The target is an excinuclease ATPase subunit from Gammaproteobacteria, or possibly one domain of it.

Target sequence: MNKLSLATAAALLAASAMQPALARDDKHLLPIQDVLDSADAQGKLGDDVKLHFSTQPQPAIAKTLGGDSSNAKTNAANKSDEEACRWAMLTALMKLQAKARTLGADAVVDIKSNYRNVPFESATEYECHAGAIMAGVSLRATYAKLK

Starting antibody Fv: VH: DVQLQESGPSLVKPSQTLSLTCSVTGDSLSADILSWIRKFPGNRLEYMGYVELTGEKYYNPSLKSRISITRDTSKNQYYLDLNSVTTEDTATYYCANLFDAYWGQGTLVTVSA VL: DIVLTQSPATLSVTPGNSVSLSCRASQSVGDALHWYQQKSHESPRLLIKAANERASGIPSRFSGSGSGTDFTLSINSVETEDFGMYFCQQLQTSGLTFGGGTKLEIK

This is the structural model for those sequences.
């Protein structure tokens, strides 16, 4: 009885251990300000399009010009997860500013993380997901003209 | 969907500069990271390098004295320049986003006197 | 640079049979390894990402296994459309090197 039970349990555990492992996809909540203050951001984020994150005080809005998503990935090779995430966030913000310019917007407002359509709203942090190959940031925001 | 298409000369003389353009179209404003890859006769693939939207670059050390990868964000185009080519640079050249697995169709460049 | 060695260089198979293709790395790449298929006159097609995840739209007869230095692409019940070149690619370093390829051909 006990020998058969142990052998059966061991065989079942061994079969479970043979299942394919999922690729690493570590969630990080990281400071927005570390991206904005980084040396890498120098000269890449313009002052012509203001960035306002969700739950921060929002500016007076004259007109909204629509919502959007910004998804960005970066090469994670030879980088810490934090470093790769800062590059991915910088890229996502640069894409929002570029689109805002084409629409004639002077601000991107209500910026929030939106990984797999699950919003994360924070005045101070963004959500990044990092693996061995790449790190990614997903944002959602609204383009606006300010008063 | 993102679409990538290579363009440029199909024939280049030895000692000249090989210059190719990758045009990015689709529902993205620009590619996040763009790589150049080449396939030699005999089916060997060589990774040449990348540029990210931020300007961050990597060049294969075997090519770094001869290669330049640049971009023009206003045109959503990426460029490969390979200096001082020889017949050994004859290959099919691809641009690709290897992280989202988008590849261009490839363009054959022959280096011949 | 990380060198990826693929074997065999050529693999002849009768459709309906199963095969395994090998990729060995000169140093550990963890699970940072992709498998590509390339048919004549086509661009490479991603089959397996991160050692063992099928890419979107890839048939279940394709599977990947391994980690570190030894990797296998398995094709169960090879179909006539599966003949062509197969490449592994490491993404652990910025070099993003490719293996030399395995040609899968009809026996």
């Amino acid at each position: 009885m006990n020998k058969l039970s142990l052998a059966t349990a061991a065989a079942l555990l061994a079969a479970s251990a043979m299942q394919p492992a999922l690729a690493r996809d570590d969630k990080h909540l990281l400071p927005i300000q570390d991206v904005l203050d980084s040396a890498d951001a120098q000269g890449k984020l313009g002052d012509d399009v203001k960035l306002h994150f969700s739950t921060q005080p929002q500016p007076a809005i004259a007109k909204t010009l629509g919502g959007d998503s910004s998804n960005a990935k970066t090469n994670a090779a030879n980088k810490s997860d934090e470093e790769a995430c800062r590059w991915a966030m910088l890229t996502a913000l640069m894409k929002l500013q570029a689109k805002a310019r084409t629409l004639g917007a002077d601000a991107v407002v209500d910026i929030k993380s939106n990984y797999r359509n699950v919003p994360f709203e924070s005045a101070t942090e963004y959500e990044c997901h990092a693996g061995a190959i790449m790190a990614g940031v997903s944002l959602r925001a609204t383009y606006a003209k300010l008063k | 969907d993102v679409q990538l298409q290579e363009s440029g000369p199909s024939l280049v003389k030895p000692s000249q500069t090989l210059s190719l353009t990758c045009s990015v179209t689709g529902d993205s404003l620009s590619a996040d990271i763009l790589s150049w890859i080449r396939k030699f006769p005999g089916n060997r693939l060589e990774y040449m390098g990348y540029v990210e939207l931020t300007g961050e670059k990597y060049y294969n050390p075997s090519l770094k004295s001869r290669i330049s990868i640049t971009r023009d964000t206003s045109k959503n185009q990426y460029y490969l320049d390979l200096n001082s080519v020889t017949t050994e640079d004859t290959a099919t050249y691809y641009c690709a986003n290897l992280f989202d697995a988008y590849w261009g169709q490839g363009t054959l460049v022959t280096v011949s006197a | 640079d990380i060198v990826l060695t693929q074997s065999p260089a050529t693999l002849s198979v009768t459709p309906g049979n199963s095969v395994s293709l090998s990729c060995r790395a000169s140093q550990s790449v963890g699970d940072a390894l992709h498998w590509y298929q390339q048919k004549s006159h086509e661009s490479p097609r991603l089959l397996i990402k991160a050692a063992n995840e099928r890419a979107s739209g890839i048939p279940s007869r394709f599977s990947g296994s391994g980690s570190g230095t030894d990797f296998t692409l398995s094709i169960n019940s090879v179909e006539t459309e599966d003949f062509g070149m197969y490449f592994c690619q490491q993404l652990q370093t910025s070099g993003l090197t490719f293996g030399g390829g395995t040609k899968l051909e009809i026996k």

The site spans strand residues N71 to N75 and M134, a helical surface bearing W87, L90, T91, M94 and K95, and loops around A21, N78 and I133. Binder residues are marked VH or VL, unmarked residues are the target's, and numbering is sequential along each chain. All structures and binding effects here are computed, since none of these antibodies has been made or assayed.

## Candidate 1

VH E52->Y + VH L53->N comes out far behind the starting design in the prediction. Originally, VH E52 hydrogen-bonds to T74, and VH L53 rests against T91 and K95. The candidate cannot be placed reliably, so harm from a bulkier group at T74 or a more polar one on the helix is only an inference.

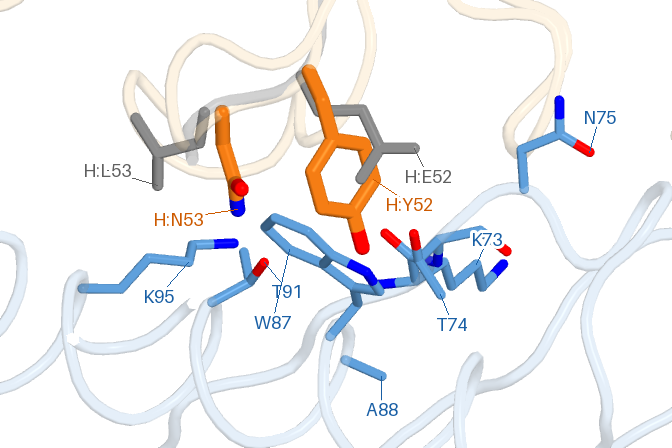
VH E52->Y + VH L53->N is overlaid on the earlier pose, with old side chains gray, new ones orange and target residues, including T74, T91 and K95, blue. These views use one predicted model apiece and draw its polar contacts as dashes; only those that persist from model to model count as bonds in the text.

## Candidate 2

VH F99->L + VL S94->L is predicted to improve binding greatly and becomes the running best. In CDR-H3, the leucine keeps the phenylalanine's contact with M134 but trades N75 and I133 for K73 and T74. In CDR-L3, where serine only grazed the target, VL L94 packs against A77 and N78 and makes a backbone hydrogen bond to N78. A closer fit at either place could explain the gain.

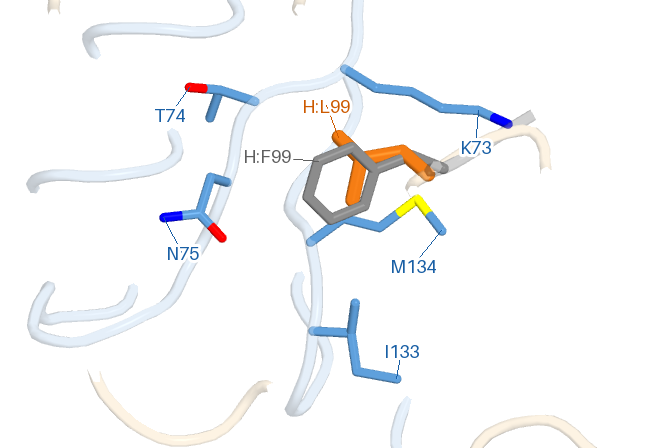
VH F99->L is shown with K73, T74, N75, I133 and M134.

## Candidate 3

By the model, VH D32->L + VH T54->S + VH L99->I + VL H34->R is far less likely to bind. No dependable pose emerges. Leucine cannot keep the salt bridge from VH D32 to K95, and serine offers the helix less surface than VH T54, but neither loss can be singled out.

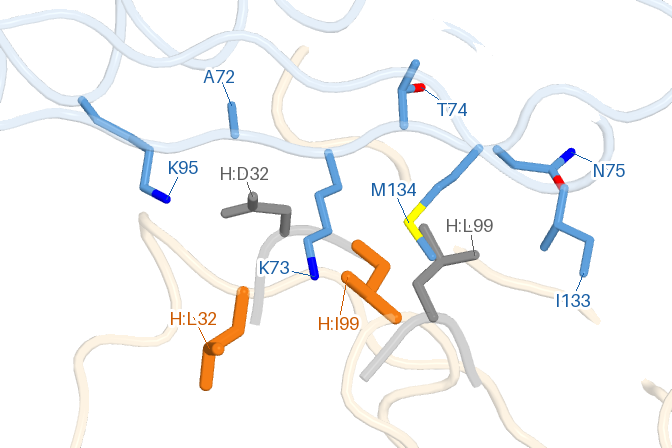
VH L99->I and VH D32->L are overlaid on the earlier pose near K73, K95 and M134.

## Candidate 4

VH T54->I + VH E56->V + VH L99->E + VL A32->V falls far behind in the prediction, and its placement is uncertain. It removes the acid that pairs with K79, adds bulk beside the helix and A132, and puts a charge where VH L99 meets M134. Any of these may contribute.

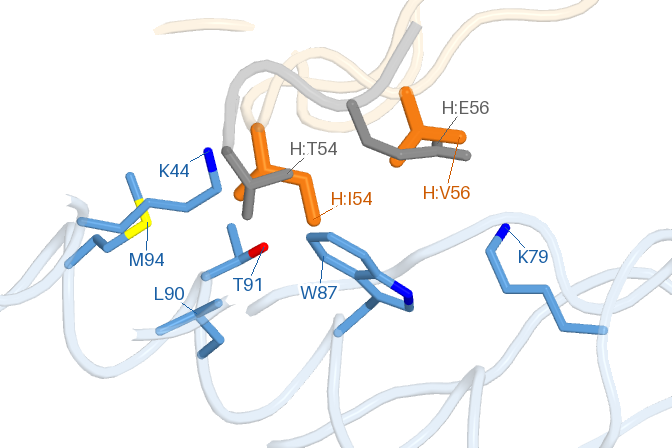
VH T54->I and VH E56->V appear with K79, W87, T91 and M94.

## Candidate 5

The single change VL L94->H is predicted to impair binding. Histidine keeps the backbone bond to N78 and adds another hydrogen bond there, but gives up A77. Elsewhere, VL H34 gains I133, while VH Y50 loses its packing against N75 and VH T54 loses M94. Nonpolar contact with A77 may be worth more than the added bond.

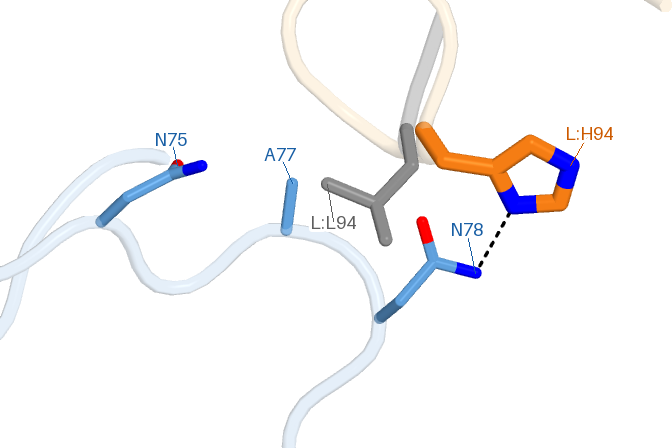
VL L94->H is shown beside N75, A77 and N78.

## Candidate 6

VH L53->I + VH L99->Y + VL N52->G + VL T93->R comes out behind in the prediction. VH I53 keeps the helix contacts, and both changed VL positions remain peripheral. VH Y99 leaves K73 and T74 for I133, resembling the original phenylalanine, while VL L94 loses A77 and its bond to N78. This partial reversal of candidate 2's contacts may explain the setback.

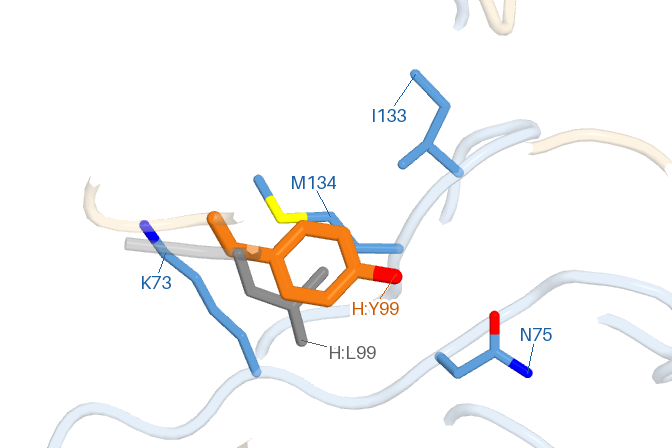
VH L99->Y appears near K73, I133 and M134, with the old binder overlaid on the new pose.

## Candidate 7

VH E56->L makes the antibody more likely to bind, by the model, and joins the running best. Glutamate formed a salt bridge with K79 and lay against W87, whereas leucine keeps only W87. VH L29 also gains N71, and VH Y50 loses its hydrogen bond to N75. A hydrophobic neighbor plausibly suits the tryptophan ring well enough to outweigh the lost ion pair.

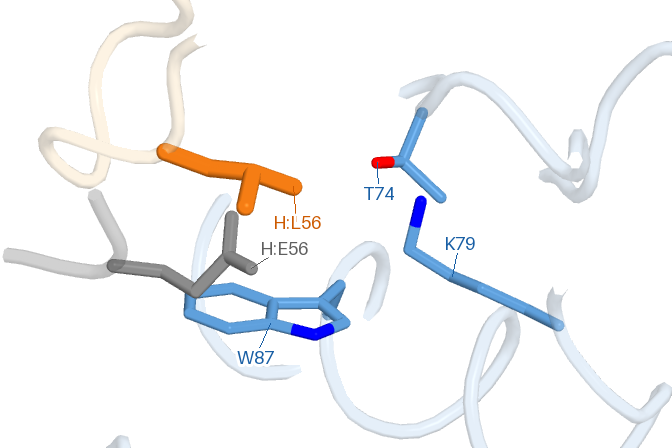
VH E56->L is shown with T74, K79 and W87.

## Candidate 8

VH E52->S + VL T93->L is predicted to impair binding severely, and yields no trustworthy pose. In the running best, VL T93 hardly reaches the target, but VH E52 hydrogen-bonds to T74 and the N75 backbone. Serine is probably too short to do the same.

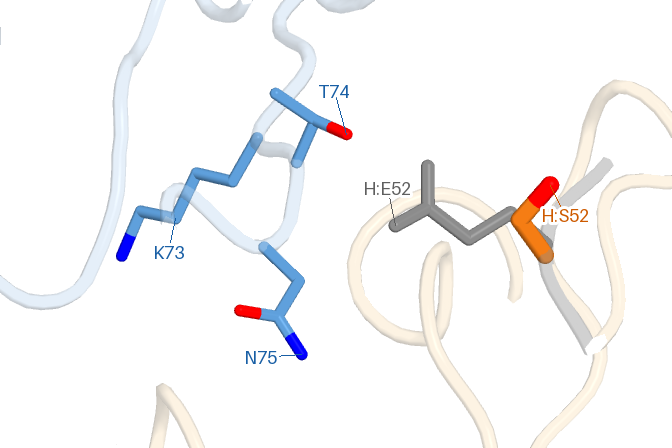
VH E52->S is overlaid on the earlier pose beside K73, T74 and N75.

## Candidate 9

The prediction puts VH L99->P + VL L91->M far behind. Methionine retains the contact with I133, but proline holds only M134, releasing K73 and T74. Its rigid ring may reshape CDR-H3, and new strand contacts from VH D32 and VH I33 apparently do not compensate.

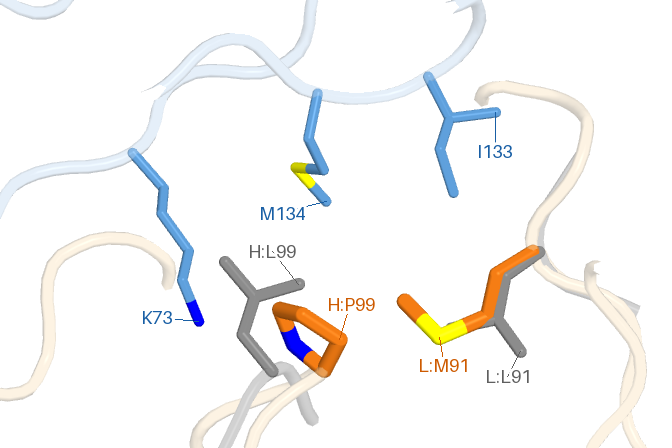
VH L99->P + VL L91->M appears with K73, I133 and M134, with the old binder overlaid on the new pose.

## Candidate 10

VH L29->I + VH L56->A + VH D100->I + VL L91->M is much less likely to bind, by the model. VH I29 moves from N71 to K73, while VH A56 and VL M91 keep their partners. The salt bridge from VH D100 to K73 gives way to simple packing, a plausible cost because isoleucine cannot balance the lysine's charge. VL L94 also loses its hold on N78.

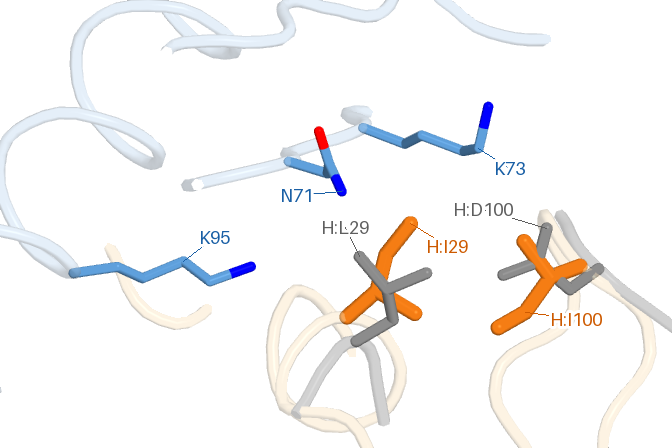
VH L29->I and VH D100->I are shown with N71, K73 and K95.

## Candidate 11

With VH Y50->F + VH T54->D, predicted binding is greatly impaired and the pose is unresolved. VH Y50, which lay against N75, loses its hydroxyl. Aspartate brings a charge to where VH T54 nestled among W87, L90, T91 and M94, a largely nonpolar patch that probably accommodates it poorly.

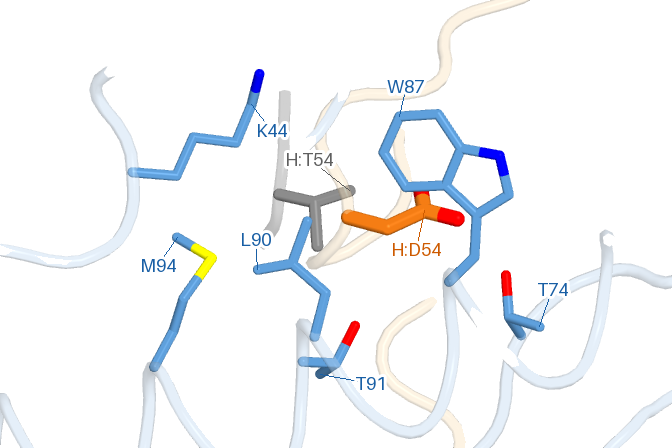
VH T54->D is overlaid on the earlier pose among W87, L90, T91 and M94.

## Candidate 12

VH Y50->T + VH L99->Q + VL A32->Y + VL N52->M ends far behind in the prediction. The pose shifts, VH T50 and VL M52 make no lasting contact, and VH Q99 retains only M134. VL Y32 gains a hydrogen bond to the A132 backbone, seemingly too little to offset the losses along K73 to N75.

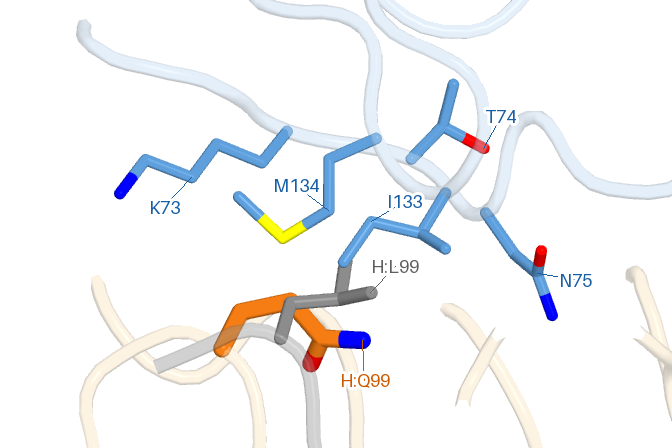
VH L99->Q is shown with K73, T74, N75 and M134.

## Candidate 13

VH I33->M + VH T54->N + VL Q92->R + VL L96->F comes out far ahead in the prediction and becomes the running best. VH N54 gives up M94 but still packs against W87, L90 and T91, adding hydrogen bonds to T74, T91 and the W87 backbone. Its neutral amide, both donor and acceptor, seems suited to linking strand and helix.

The longer VH M33 and larger VL F96 close on N75, which their predecessors only brushed, and VH Y50 and VH E52 gain hydrogen bonds to it. VL R92 keeps the existing backbone bond to N78. The contributions of the four changes cannot be separated.

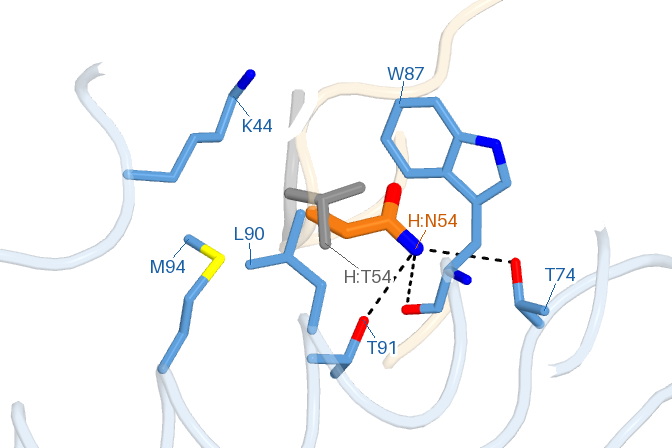
VH T54->N is shown with T74, W87, L90 and T91.

## Candidate 14

By the model, VH L56->H + VH L99->G + VL H34->T + VL L94->P is far less likely to bind. VH H56 lets go of W87, and VL T34 scarcely reaches I133. VH G99 replaces broad strand packing with a backbone bond to K73, while VL P94, lacking an amide hydrogen, no longer bonds to N78. The cost is probably spread across these losses.

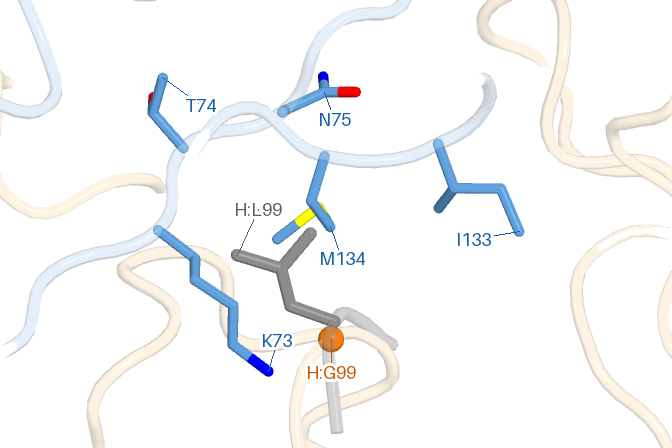
VH L99->G appears with K73, T74, N75 and M134.

## What the target wants

Candidate 13 is the best design overall, far ahead of the start in predicted binding and with a confidently modelled interface. It carries VH I33->M + VH T54->N + VH E56->L + VH F99->L + VL Q92->R + VL S94->L + VL L96->F.

Final sequence: VH: DVQLQESGPSLVKPSQTLSLTCSVTGDSLSADMLSWIRKFPGNRLEYMGYVELNGLKYYNPSLKSRISITRDTSKNQYYLDLNSVTTEDTATYYCANLLDAYWGQGTLVTVSA VL: DIVLTQSPATLSVTPGNSVSLSCRASQSVGDALHWYQQKSHESPRLLIKAANERASGIPSRFSGSGSGTDFTLSINSVETEDFGMYFCQQLRTLGFTFGGGTKLEIK

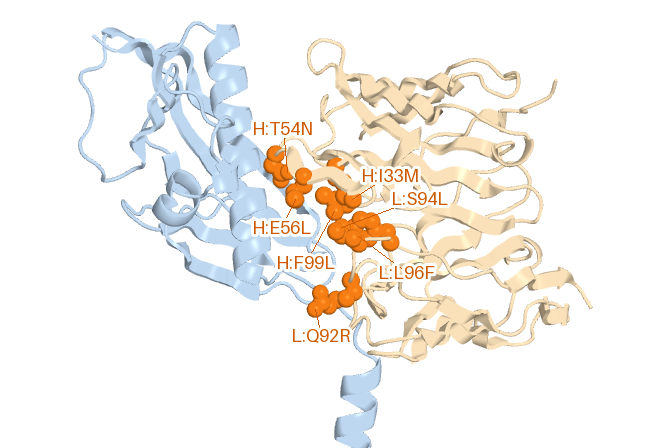
The final complex shows the target in pale blue and the binder in pale orange, with side chains that differ from the start as orange spheres.

The predictions favor polar anchors along the strand and helix: acids at VH 32 and VH 100 for K95 and K73, glutamate at VH 52 for T74 and N75, tyrosine at VH 50 for N75, and asparagine at VH 54 between T74 and T91. Around these they favor nonpolar packing, with leucines at VH 56 against W87, VH 99 against the strands, VL 91 against I133 and VL 94 against A77, and with VH M33 and VL F96 against N75.

Only the preferences for leucine over glutamate at VH 56 and over histidine at VL 94 rest on single changes. More tentatively, the predictions argue against removing the anchoring acids, placing a negative charge at VH 54, disturbing the backbone bond from VL 94 to N78, or exchanging VH L99 for an aromatic or polar residue, proline or glycine.